# Reading an antibody interface with a Herbaspirillum DUF1488 protein

The target is a DUF1488 family protein from Herbaspirillum, possibly a single domain of it. Its modelled binding site spans several strands, the neighbouring loops and a small part of a helix.

Target sequence: MSKQFLLESPRDTGDDRVTFIIRNNGTMLPGFVTRAALISIGGLTSNNIVALYTEHRARIAEAVKKRMAQPGLVPYIALTLEDLQQALPLQAAQAE

The starting binder is an antibody Fv: VH: EVTLKESGPALVKPTQTLTLTCTFSGFSLDSFISFVGWIRQPPGKALEWLANIFDDVFPVYNPSLKNRLTISKDTSKNQVVLTMTNMDPVDTATYYCARYAFFTFAVWGQGTMVTVSS VL: DIQMTQSPSSLSASVGDRVTITCLASEDIGNDLAWYQQKPGKAPKLLIYATSYHVSGVPSRFSGSGSGTDYTLTISSLQPEDFATYYCQQSGQEPRTFGGGTKVEIK

The predicted pose of the binder on its target:
Amino acid sequence: MSKQFLLESPRDTGDDRVTFIIRNNGTMLPGFVTRAALISIGGLTSNNIVALYTEHRARIAEAVKKRMAQPGLVPYIALTLEDLQQALPLQAAQAE
Amino acid sequence: EVTLKESGPALVKPTQTLTLTCTFSGFSLDSFISFVGWIRQPPGKALEWLANIFDDVFPVYNPSLKNRLTISKDTSKNQVVLTMTNMDPVDTATYYCARYAFFTFAVWGQGTMVTVSS
Amino acid sequence: DIQMTQSPSSLSASVGDRVTITCLASEDIGNDLAWYQQKPGKAPKLLIYATSYHVSGVPSRFSGSGSGTDYTLTISSLQPEDFATYYCQQSGQEPRTFGGGTKVEIK
């Protein structure tokens, strides 16, 4: 079975962040991204941070994939603005 | 830095319920998504994973023991609690708690020996 | 459940020897393999995670390799402090499972 990361269960856990689960086949690793990071990459103007997450889900998934390729011994993946900025927007790249 | 310490009874009688507590220092269970695993090791035998907890909604148990295990967090005391029902002499082991990191167990407590006998 | 078959169960070696320990998973675990060292009366200590990545402070004589179902821990030049029991552990699927251990003893 090839290694696949699925992002699941996004939720507002307080502290201005969206918490989600990174599923690696049958095991899990938590991740989160802050409202500040999501707002900084544009899109919706809504105060609903789960909606902001959903708009950027493909970019967040790519950022997670890149972070997982650089393993560190961490209890969770905290995505930074830099992680999101370095992730290619799949929709924009394909439209060219 | 981060340290973990197991506490609980050293001796348990068959059929009793074991309650083990893992106490943390160096971080707060309230401030971050945090997760702990419980692992046991019978004397002279291999390690056996029991359970993880990394979010109040996602406790995960070893399927062979799931009907006997409950894992929960007590954030007010910075503790994770494991309960195991219907103890048997085969459950005699050293019980460890460990901090989960990148799908593995990075920081371990010293362990607490639990003997199950009449 | 994924069965982890670790071999050998024990070995005797001298200081300076090259030691190789093998773990075979019953299914592909996608390089989600860790190695622990355990000395008598002590908790296990994580050495290597994700097949080949060292925990900070682990000597370079320890190396991990493998893919799919076959994984190896190698100690290139055994030191007196390396006599211990070594365990592999897969984290590709729940339940997480450990190998049976390899006891490395002084010859």
């Amino acid at each position: 079975m090839s290694k696949q990361f699925l992002l699941e269960s996004p939720r507002d856990t307080g502290d201005d962040r969206v918490t989600f689960i990174i599923r690696n086949n049958g095991t899990m690793l938590p991740g989160f991204v802050t409202r500040a990071a999501l707002i900084s990459i544009g899109g919706l103007t809504s105060n609903n941070i789960v909606a902001l997450y959903t708009e950027h889900r493909a970019r967040i998934a790519e950022a997670v994939k890149k972070r997982m390729a650089q393993p560190g011994l961490v209890p969770y993946i905290a995505l930074t603005l830099e992680d999101l900025q370095q992730a290619l927007p799949l929709q924009a790249a394909q439209a060219e | 830095e981060v340290t973990l310490k197991e506490s609980g009874p050293a001796l348990v009688k068959p059929t009793q319920t074991l309650t083990l507590t893992c106490t943390f220092s160096g971080f707060s269970l309230d401030s971050f998504i945090s997760f702990v695993g419980w692992i046991r090791q019978p004397p002279g035998k291999a390690l056996e994973w029991l359970a993880n907890i990394f979010d109040d909604v996602f406790p995960v148990y070893n399927p062979s023991l799931k009907n006997r295990l409950t894992i929960s967090k007590d954030t007010s005391k910075n503790q994770v609690v494991l309960t195991m029902t219907n103890m048997d002499p085969v459950d005699t082991a050293t019980y460890y708690c460990a901090r989960y990191a990148f799908f593995t167990f990075a920081v371990w407590g010293q362990g607490t020996m639990v003997t199950v006998s009449s | 459940d994924i069965q982890m078959t670790q071999s050998p169960s024990s070995l005797s070696a001298s200081v300076g020897d090259r030691v190789t320990i093998t773990c075979l998973a019953s299914e592909d675990i996608g390089n989600d393999l860790a190695w622990y060292q355990q000395k008598p009366g002590k908790a296990p200590k994580l050495l290597i995670y994700a097949t080949s990545y060292h925990v900070s402070g682990v000597p370079s004589r320890f190396s991990g390799s493998g893919s799919g179902t076959d994984y190896t821990l190698t100690i290139s030049s055994l030191q007196p402090e390396d006599f211990a029991t070594y365990y592999c552990q897969q984290s590709g699927q729940e339940p997480r499972t450990f190998g049976g251990g390899t006891k490395v003893e002084i010859k």

Binder residues carry H: for the heavy chain or L: for the light chain, and target residues have no prefix. Numbering is sequential along each chain and follows no antibody scheme. All structures and outcomes come from computational prediction, and none is measured. Each variant is made from, and compared with, the best design so far, called the parent.

## 1. L:S91L

How does binding shift, if at all, with L:S91L? It is predicted to shift downward. In the parent, this CDR-L3 serine makes a hydrogen bond involving the backbone with target T27. Leucine may be too bulky for such a close approach, but the variant cannot be placed reliably on the target. The serine stays.

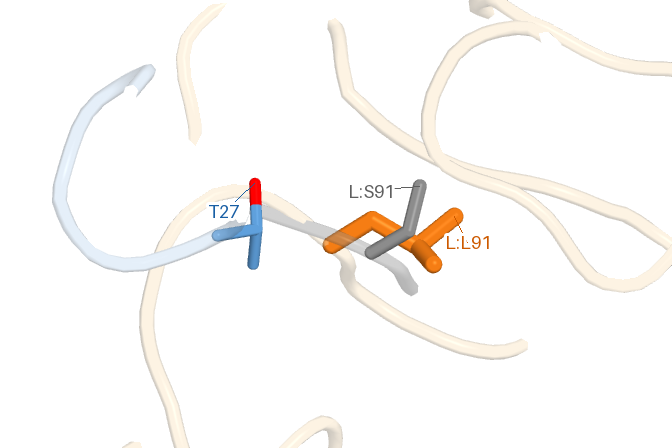
L:S91L beside target T27, with the old side chain gray, the new one orange and the target blue. These views use one predicted model apiece and draw its polar contacts as dashes; a bond that most other predictions lack is treated as absent in the text.

## 2. L:A50R

Is L:A50R worse at binding than the parent? No, it is predicted to be equivalent. The CDR-L2 alanine only grazes P71, whereas arginine reaches the backbone of M68 and Q70 and forms hydrogen bonds. Among other shifts, H:F102 loses contact with P71 and G72, so gains and losses may cancel. The edit is not kept.

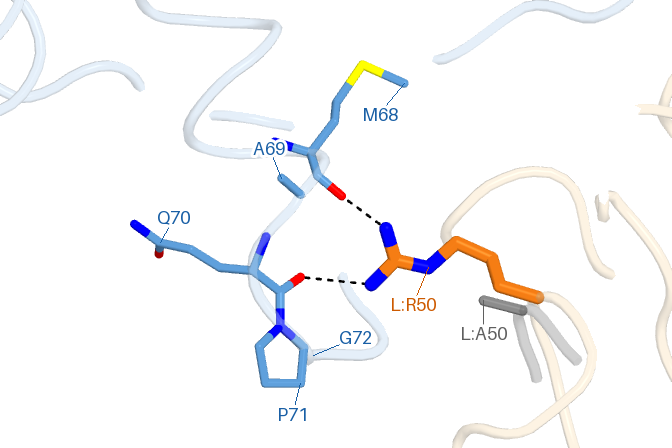
L:A50R beside the target stretch from M68 to G72.

## 3. H:I33V and H:F103S

Do H:I33V and H:F103S make the association less stable? Yes, the modelled association is far less stable. In the parent, H:I33 in CDR-H1 rests against T19 and P30, while H:F103 in CDR-H3 nestles among N24, T27, M28, L29 and M68. Both edits remove nonpolar surface, a plausible cause, though no dependable structure emerges to separate their effects. Neither is kept.

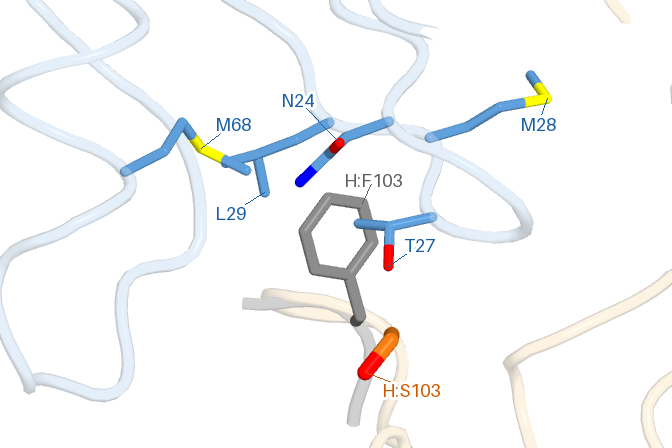
H:F103S with target N24, T27, M28, L29 and M68.

## 4. H:F32I and H:V60W

How would H:F32I with H:V60W change engagement with the target? The pair weakens predicted engagement. The parent's H:F32 in CDR-H1 lies against Y76, and H:V60 in CDR-H2 touches M28. Losing a ring at one position or crowding the other could be responsible, but the new arrangement is uncertain. The parent stands.

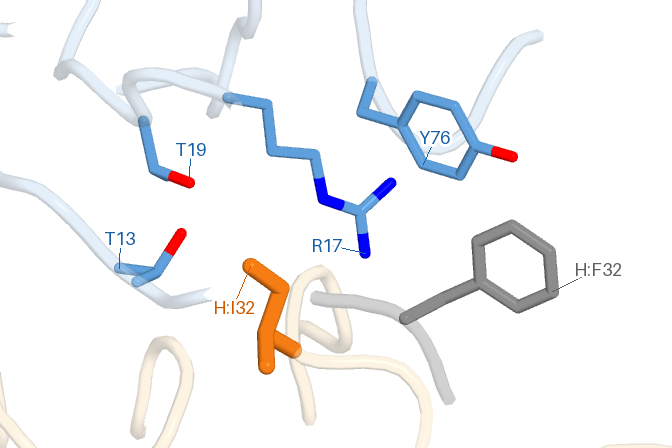
H:F32I with target T13, R17, T19 and Y76.

## 5. H:R99N

Does binding shift with H:R99N? It shifts sharply downward in the prediction. This CDR-H3 arginine lies against P75, a contact that suits the long hydrocarbon portion of its side chain. Asparagine may be too short to reach the proline or support the loop, although its own contacts cannot be assigned. Arginine stays.

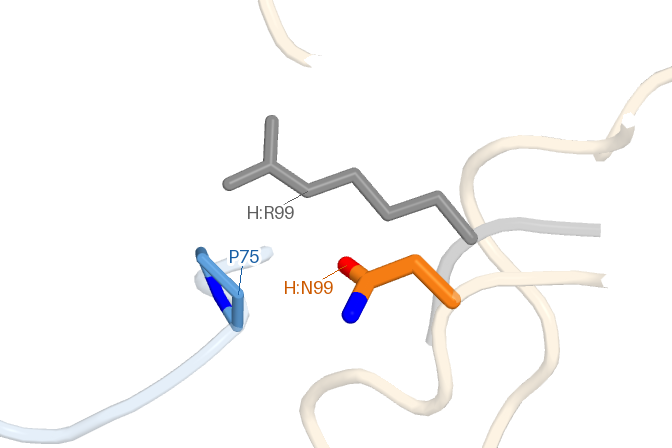
H:R99N near target P75.

## 6. H:R99N and L:E94K

Is the variant combining H:R99N and L:E94K worse at binding than the parent? Yes, it is predicted to be far worse. Besides shortening the side chain that meets P75, it reverses a CDR-L3 charge beside T27, and no trustworthy complex results. H:R99N alone already causes a large loss, so we learn only that lysine does not rescue it. Both edits are dropped.

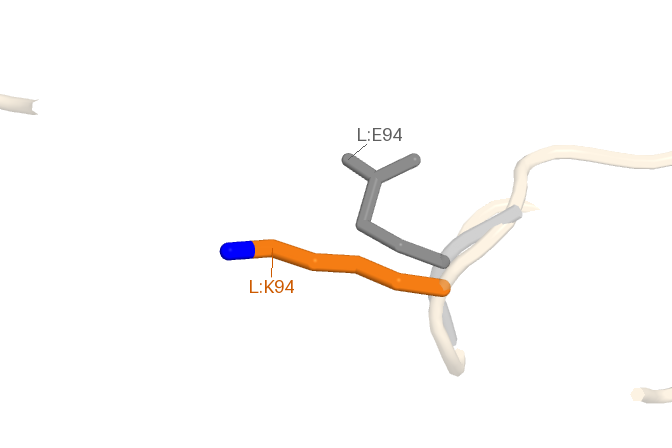
L:E94K, with the old binder laid onto the new pose and no target residue close enough to draw.

## 7. H:R99V

Does H:R99V make the association less stable? Yes, computed stability falls a long way. The arginine against P75 becomes a short, nonpolar residue, and the binder's placement becomes uncertain. Since asparagine and valine both fare badly, arginine's reach or charge probably matters. The parent is unchanged.

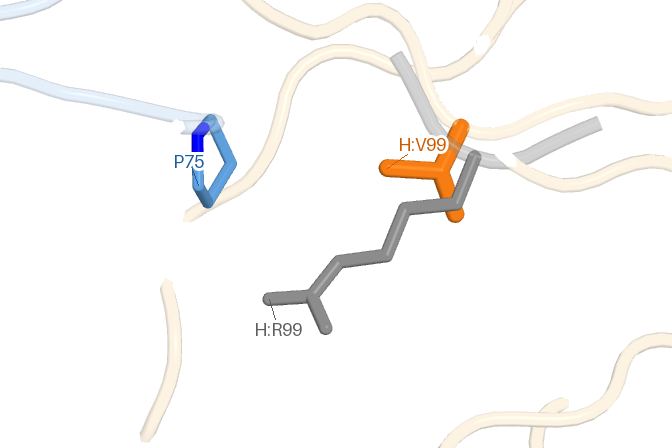
H:R99V near target P75.

## 8. L:Y49A and L:E94D

How would L:Y49A with L:E94D change engagement? They greatly weaken it in the model. The framework residue L:Y49 covers G72 and L73 in the parent, while L:E94 touches T27. Removing an aromatic ring is chemically more drastic than shortening an acid, but neither edit is tested alone and the new contacts are unresolved. Neither carries forward.

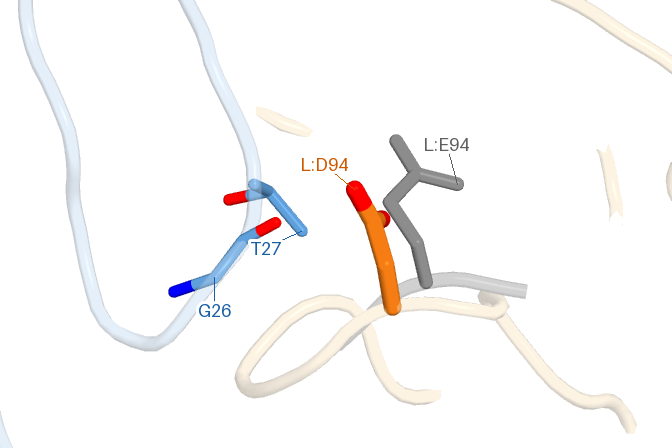
L:E94D beside target G26 and T27.

## 9. L:G92K

Which way, if either, does binding shift with L:G92K? Predicted binding stays about the same. Lysine preserves the main-chain hydrogen bond between this CDR-L3 position and G26, and adds contact with N25. There appears to be room for a side chain here, though this one brings no clear benefit. The parent keeps glycine.

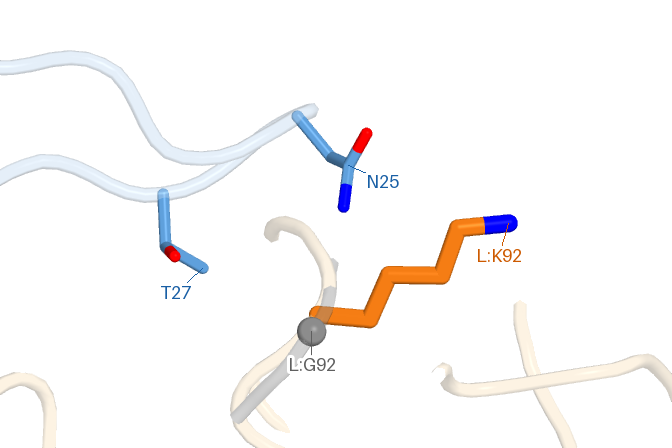
L:G92K beside target N25 and T27.

## 10. H:D55Y and L:D28V

Is the variant with H:D55Y and L:D28V worse at binding than the parent? Yes, it is expected to be worse. H:D55 in CDR-H2 forms a salt bridge with R11, which neutral tyrosine cannot reproduce, while L:D28 in CDR-L1 only brushes M1. The lost charge pair is a reasonable suspect, but paired edits and an uncertain structure leave the cause open. Both aspartates stay.

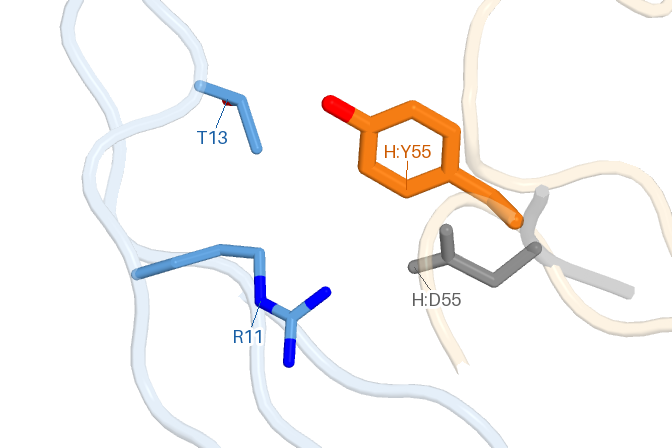
H:D55Y with target R11 and T13.

## 11. H:F103S and L:P95Y

Do H:F103S and L:P95Y make the association less stable? Yes, it is predicted to be much less stable. L:P95 in CDR-L3 has no consistent target contact, though replacing it could reshape its loop. H:F103S again removes the ring between L29 and M68, and again the complex is poorly defined. That recurrence casts suspicion on the serine without isolating it. The pair is discarded.

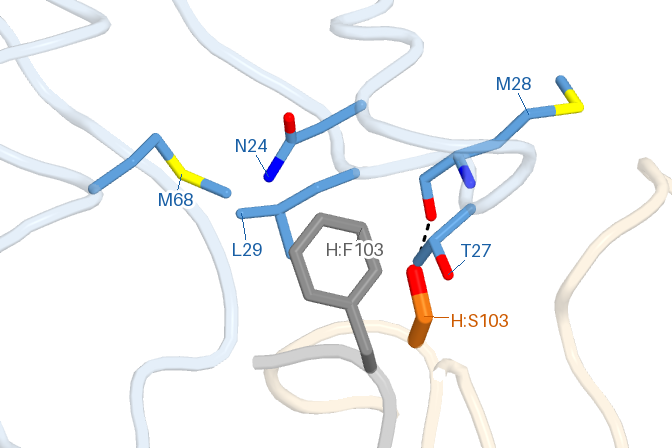
H:F103S among target N24, T27, M28, L29 and M68.

## 12. H:F102S and L:G92F

How would H:F102S with L:G92F change engagement? They strengthen predicted engagement, and this variant becomes the parent.

In CDR-H3, H:F102 touches M68, P71, G72 and L73, and its backbone hydrogen-bonds to that of V74. Serine keeps the L73 contact and the backbone pairing, and adds a hydrogen bond from its hydroxyl to the V74 backbone. A small polar group may suit this loop's accessible main chain.

L:F92 keeps the bond to G26 and leans against N25, while elsewhere H:D30 gains a salt bridge with R17. Lysine also reaches N25 without benefit, so merely touching it seems insufficient. The credit belongs to the two edits together.

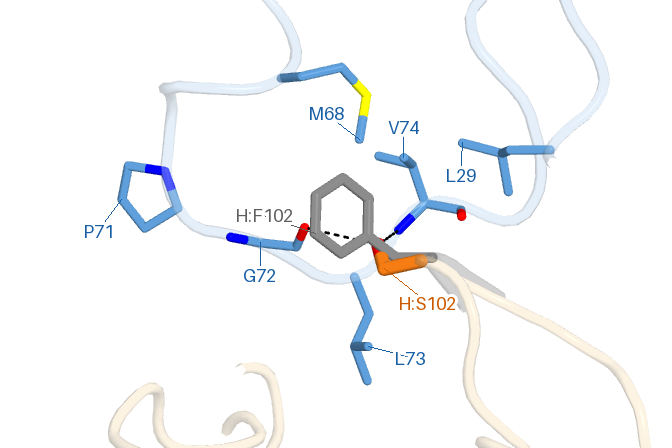
H:F102S with target L29, M68 and P71 to V74.

## 13. H:I33Y

How does binding shift, if at all, with H:I33Y? Computed binding shifts downward. In the new parent, H:I33 fits against target P30, F32 and Y76. Tyrosine touches T19 instead, and the salt bridge from H:D30 to R17 disappears. The larger ring seems to fit this hydrophobic patch poorly and may displace CDR-H1. Isoleucine stays.

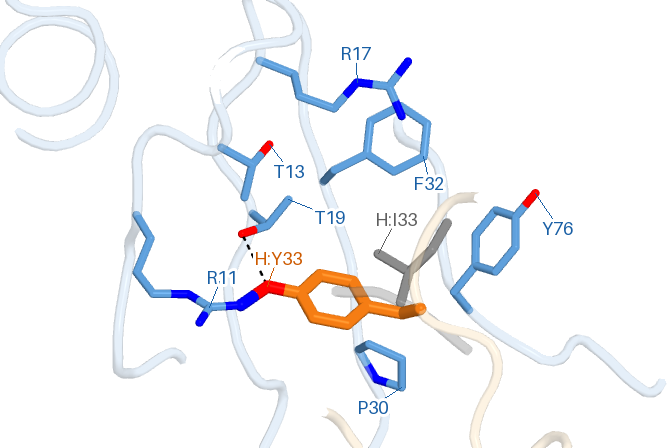
H:I33Y with target residues including R17, T19, P30, F32 and Y76.

## 14. H:F103D

Is H:F103D worse at binding than the parent? Yes, the prediction is far worse. Phenylalanine contacts F5, N24, T27, M28, L29 and M68, whereas aspartate offers only a hydrogen bond to T27. The bonds from L:D32 to N24 and from L:F92 to G26 also go. A small, charged group probably suits this largely nonpolar pocket badly, and the edit is rejected.

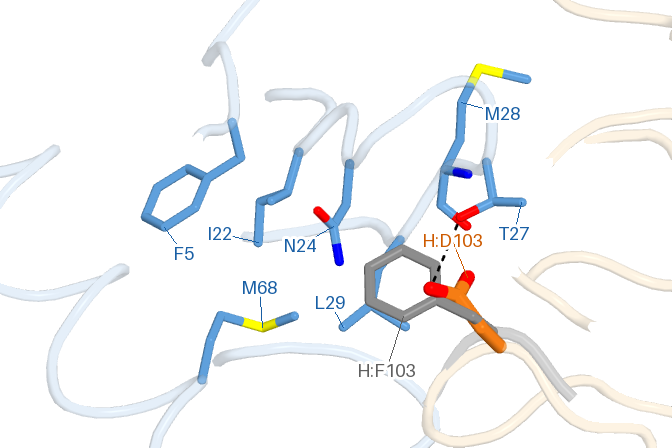
H:F103D with target residues including F5, N24, T27, L29 and M68.

## 15. H:F103L

Does H:F103L make the association less stable? Yes, modelled stability falls, though less than with aspartate. Leucine retains only the L29 contact, and L:D32 loses its links to K3 and N24. Nonpolar character apparently helps, but filling the pocket seems to need the ring's breadth too. Phenylalanine stays.

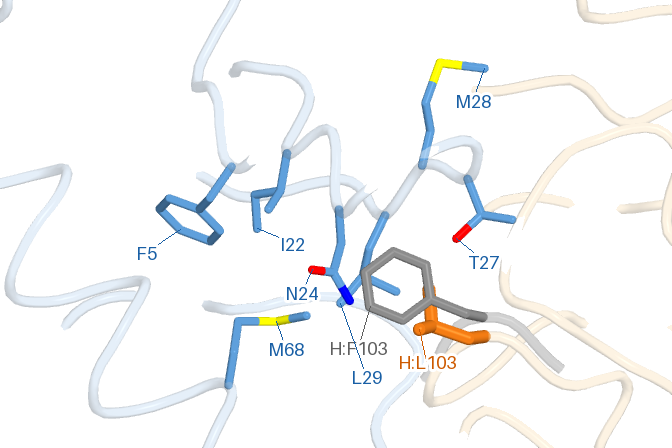
H:F103L with target residues including I22, N24, M28, L29 and M68.

## 16. H:F35V

How would H:F35V change engagement? It is predicted to strengthen engagement, and the variant becomes the parent. The CDR-H1 phenylalanine touches M28 and P30, while valine keeps only P30. H:F54 and H:Y100 now settle against M28, suggesting that the smaller residue lets its neighbours fit better. The gain comes despite losses that include the salt bridge from L:D32 to K3.

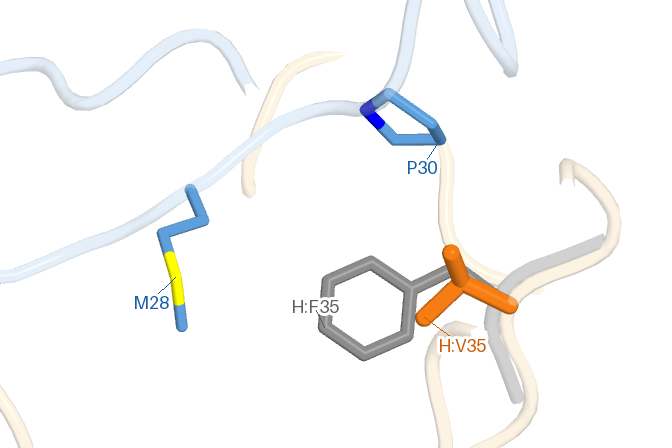
H:F35V beside target M28 and P30.

## 17. H:A101D

Does binding shift with H:A101D? Predicted binding shifts steeply downward. This CDR-H3 alanine sits against L73 and V74, whereas aspartate meets V74 and P75. H:R99 loses P75, and L:Y49 loses its hydrogen bond to the L73 backbone. Extra bulk and charge beside nonpolar residues probably disturb the fit along this loop. Alanine stays.

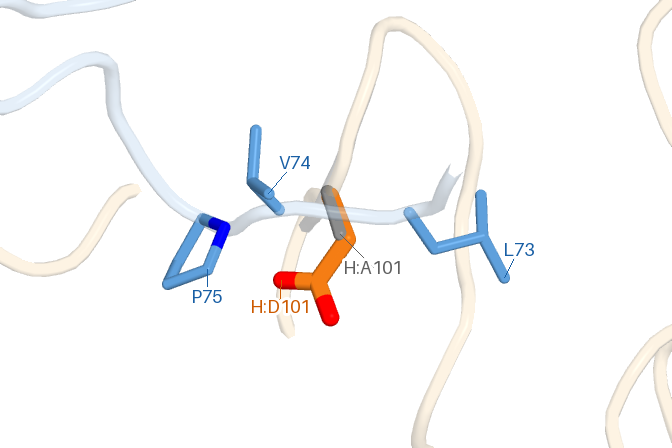
H:A101D beside target L73, V74 and P75.

## 18. H:S102V and L:G30W

Is the variant with H:S102V and L:G30W worse at binding than the parent? Yes, it is computed to be far worse. Valine touches L73 and V74 and retains the backbone pairing, but lacks serine's hydroxyl bonds to the G72 and V74 backbone. In CDR-L1, glycine scarcely reaches K3, while tryptophan spreads over M1, S2 and K3. Lost hydrogen bonds, bulk at the target's N-terminus, or both could explain the decline. Neither edit is kept.

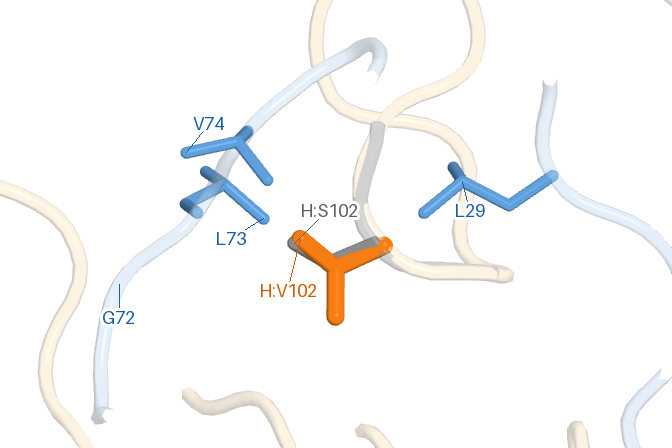
H:S102V with target L29, G72, L73 and V74.

## What this target wants from a binder

The best design carries H:F35V, H:F102S and L:G92F. Its interface is modelled with confidence, and its predicted binding is far better than that of the start.

Final sequence: VH: EVTLKESGPALVKPTQTLTLTCTFSGFSLDSFISVVGWIRQPPGKALEWLANIFDDVFPVYNPSLKNRLTISKDTSKNQVVLTMTNMDPVDTATYYCARYASFTFAVWGQGTMVTVSS VL: DIQMTQSPSSLSASVGDRVTITCLASEDIGNDLAWYQQKPGKAPKLLIYATSYHVSGVPSRFSGSGSGTDYTLTISSLQPEDFATYYCQQSFQEPRTFGGGTKVEIK

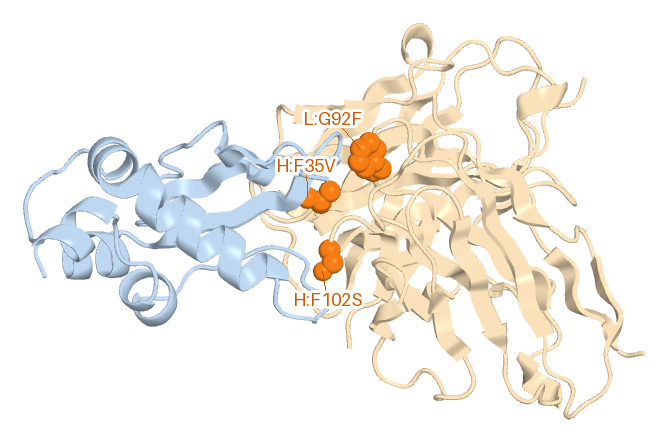
The whole final complex, with the target pale blue, the binder pale orange and the side chains that differ from the start as orange spheres.

The predictions favor a CDR-H3 that bridges the target's N24 to P30 stretch and its P71 to Y76 loop. Single edits support a broad aromatic ring at H:103, a long arginine at H:99 against P75, and a small, uncharged residue at H:101. Serine at H:102, bonding to the loop's backbone, is favored together with phenylalanine at L:92, although their separate contributions are unknown.

Around P30, the predictions prefer branched nonpolar side chains to the aromatic ones compared with them: isoleucine at H:33 and valine at H:35. They also prefer serine to leucine at L:91, beside T27. Keeping L:Y49 over G72 and L73, and H:D55 opposite R11, looks prudent, though that evidence comes from paired edits.

The changes to avoid, on these predictions, are acids at H:101 or H:103, shorter side chains at H:99 or H:103, and added bulk at H:33 or L:91. New contacts at L:50 or L:30 need not improve predicted binding, so judge each side chain by how the whole interface fits around it.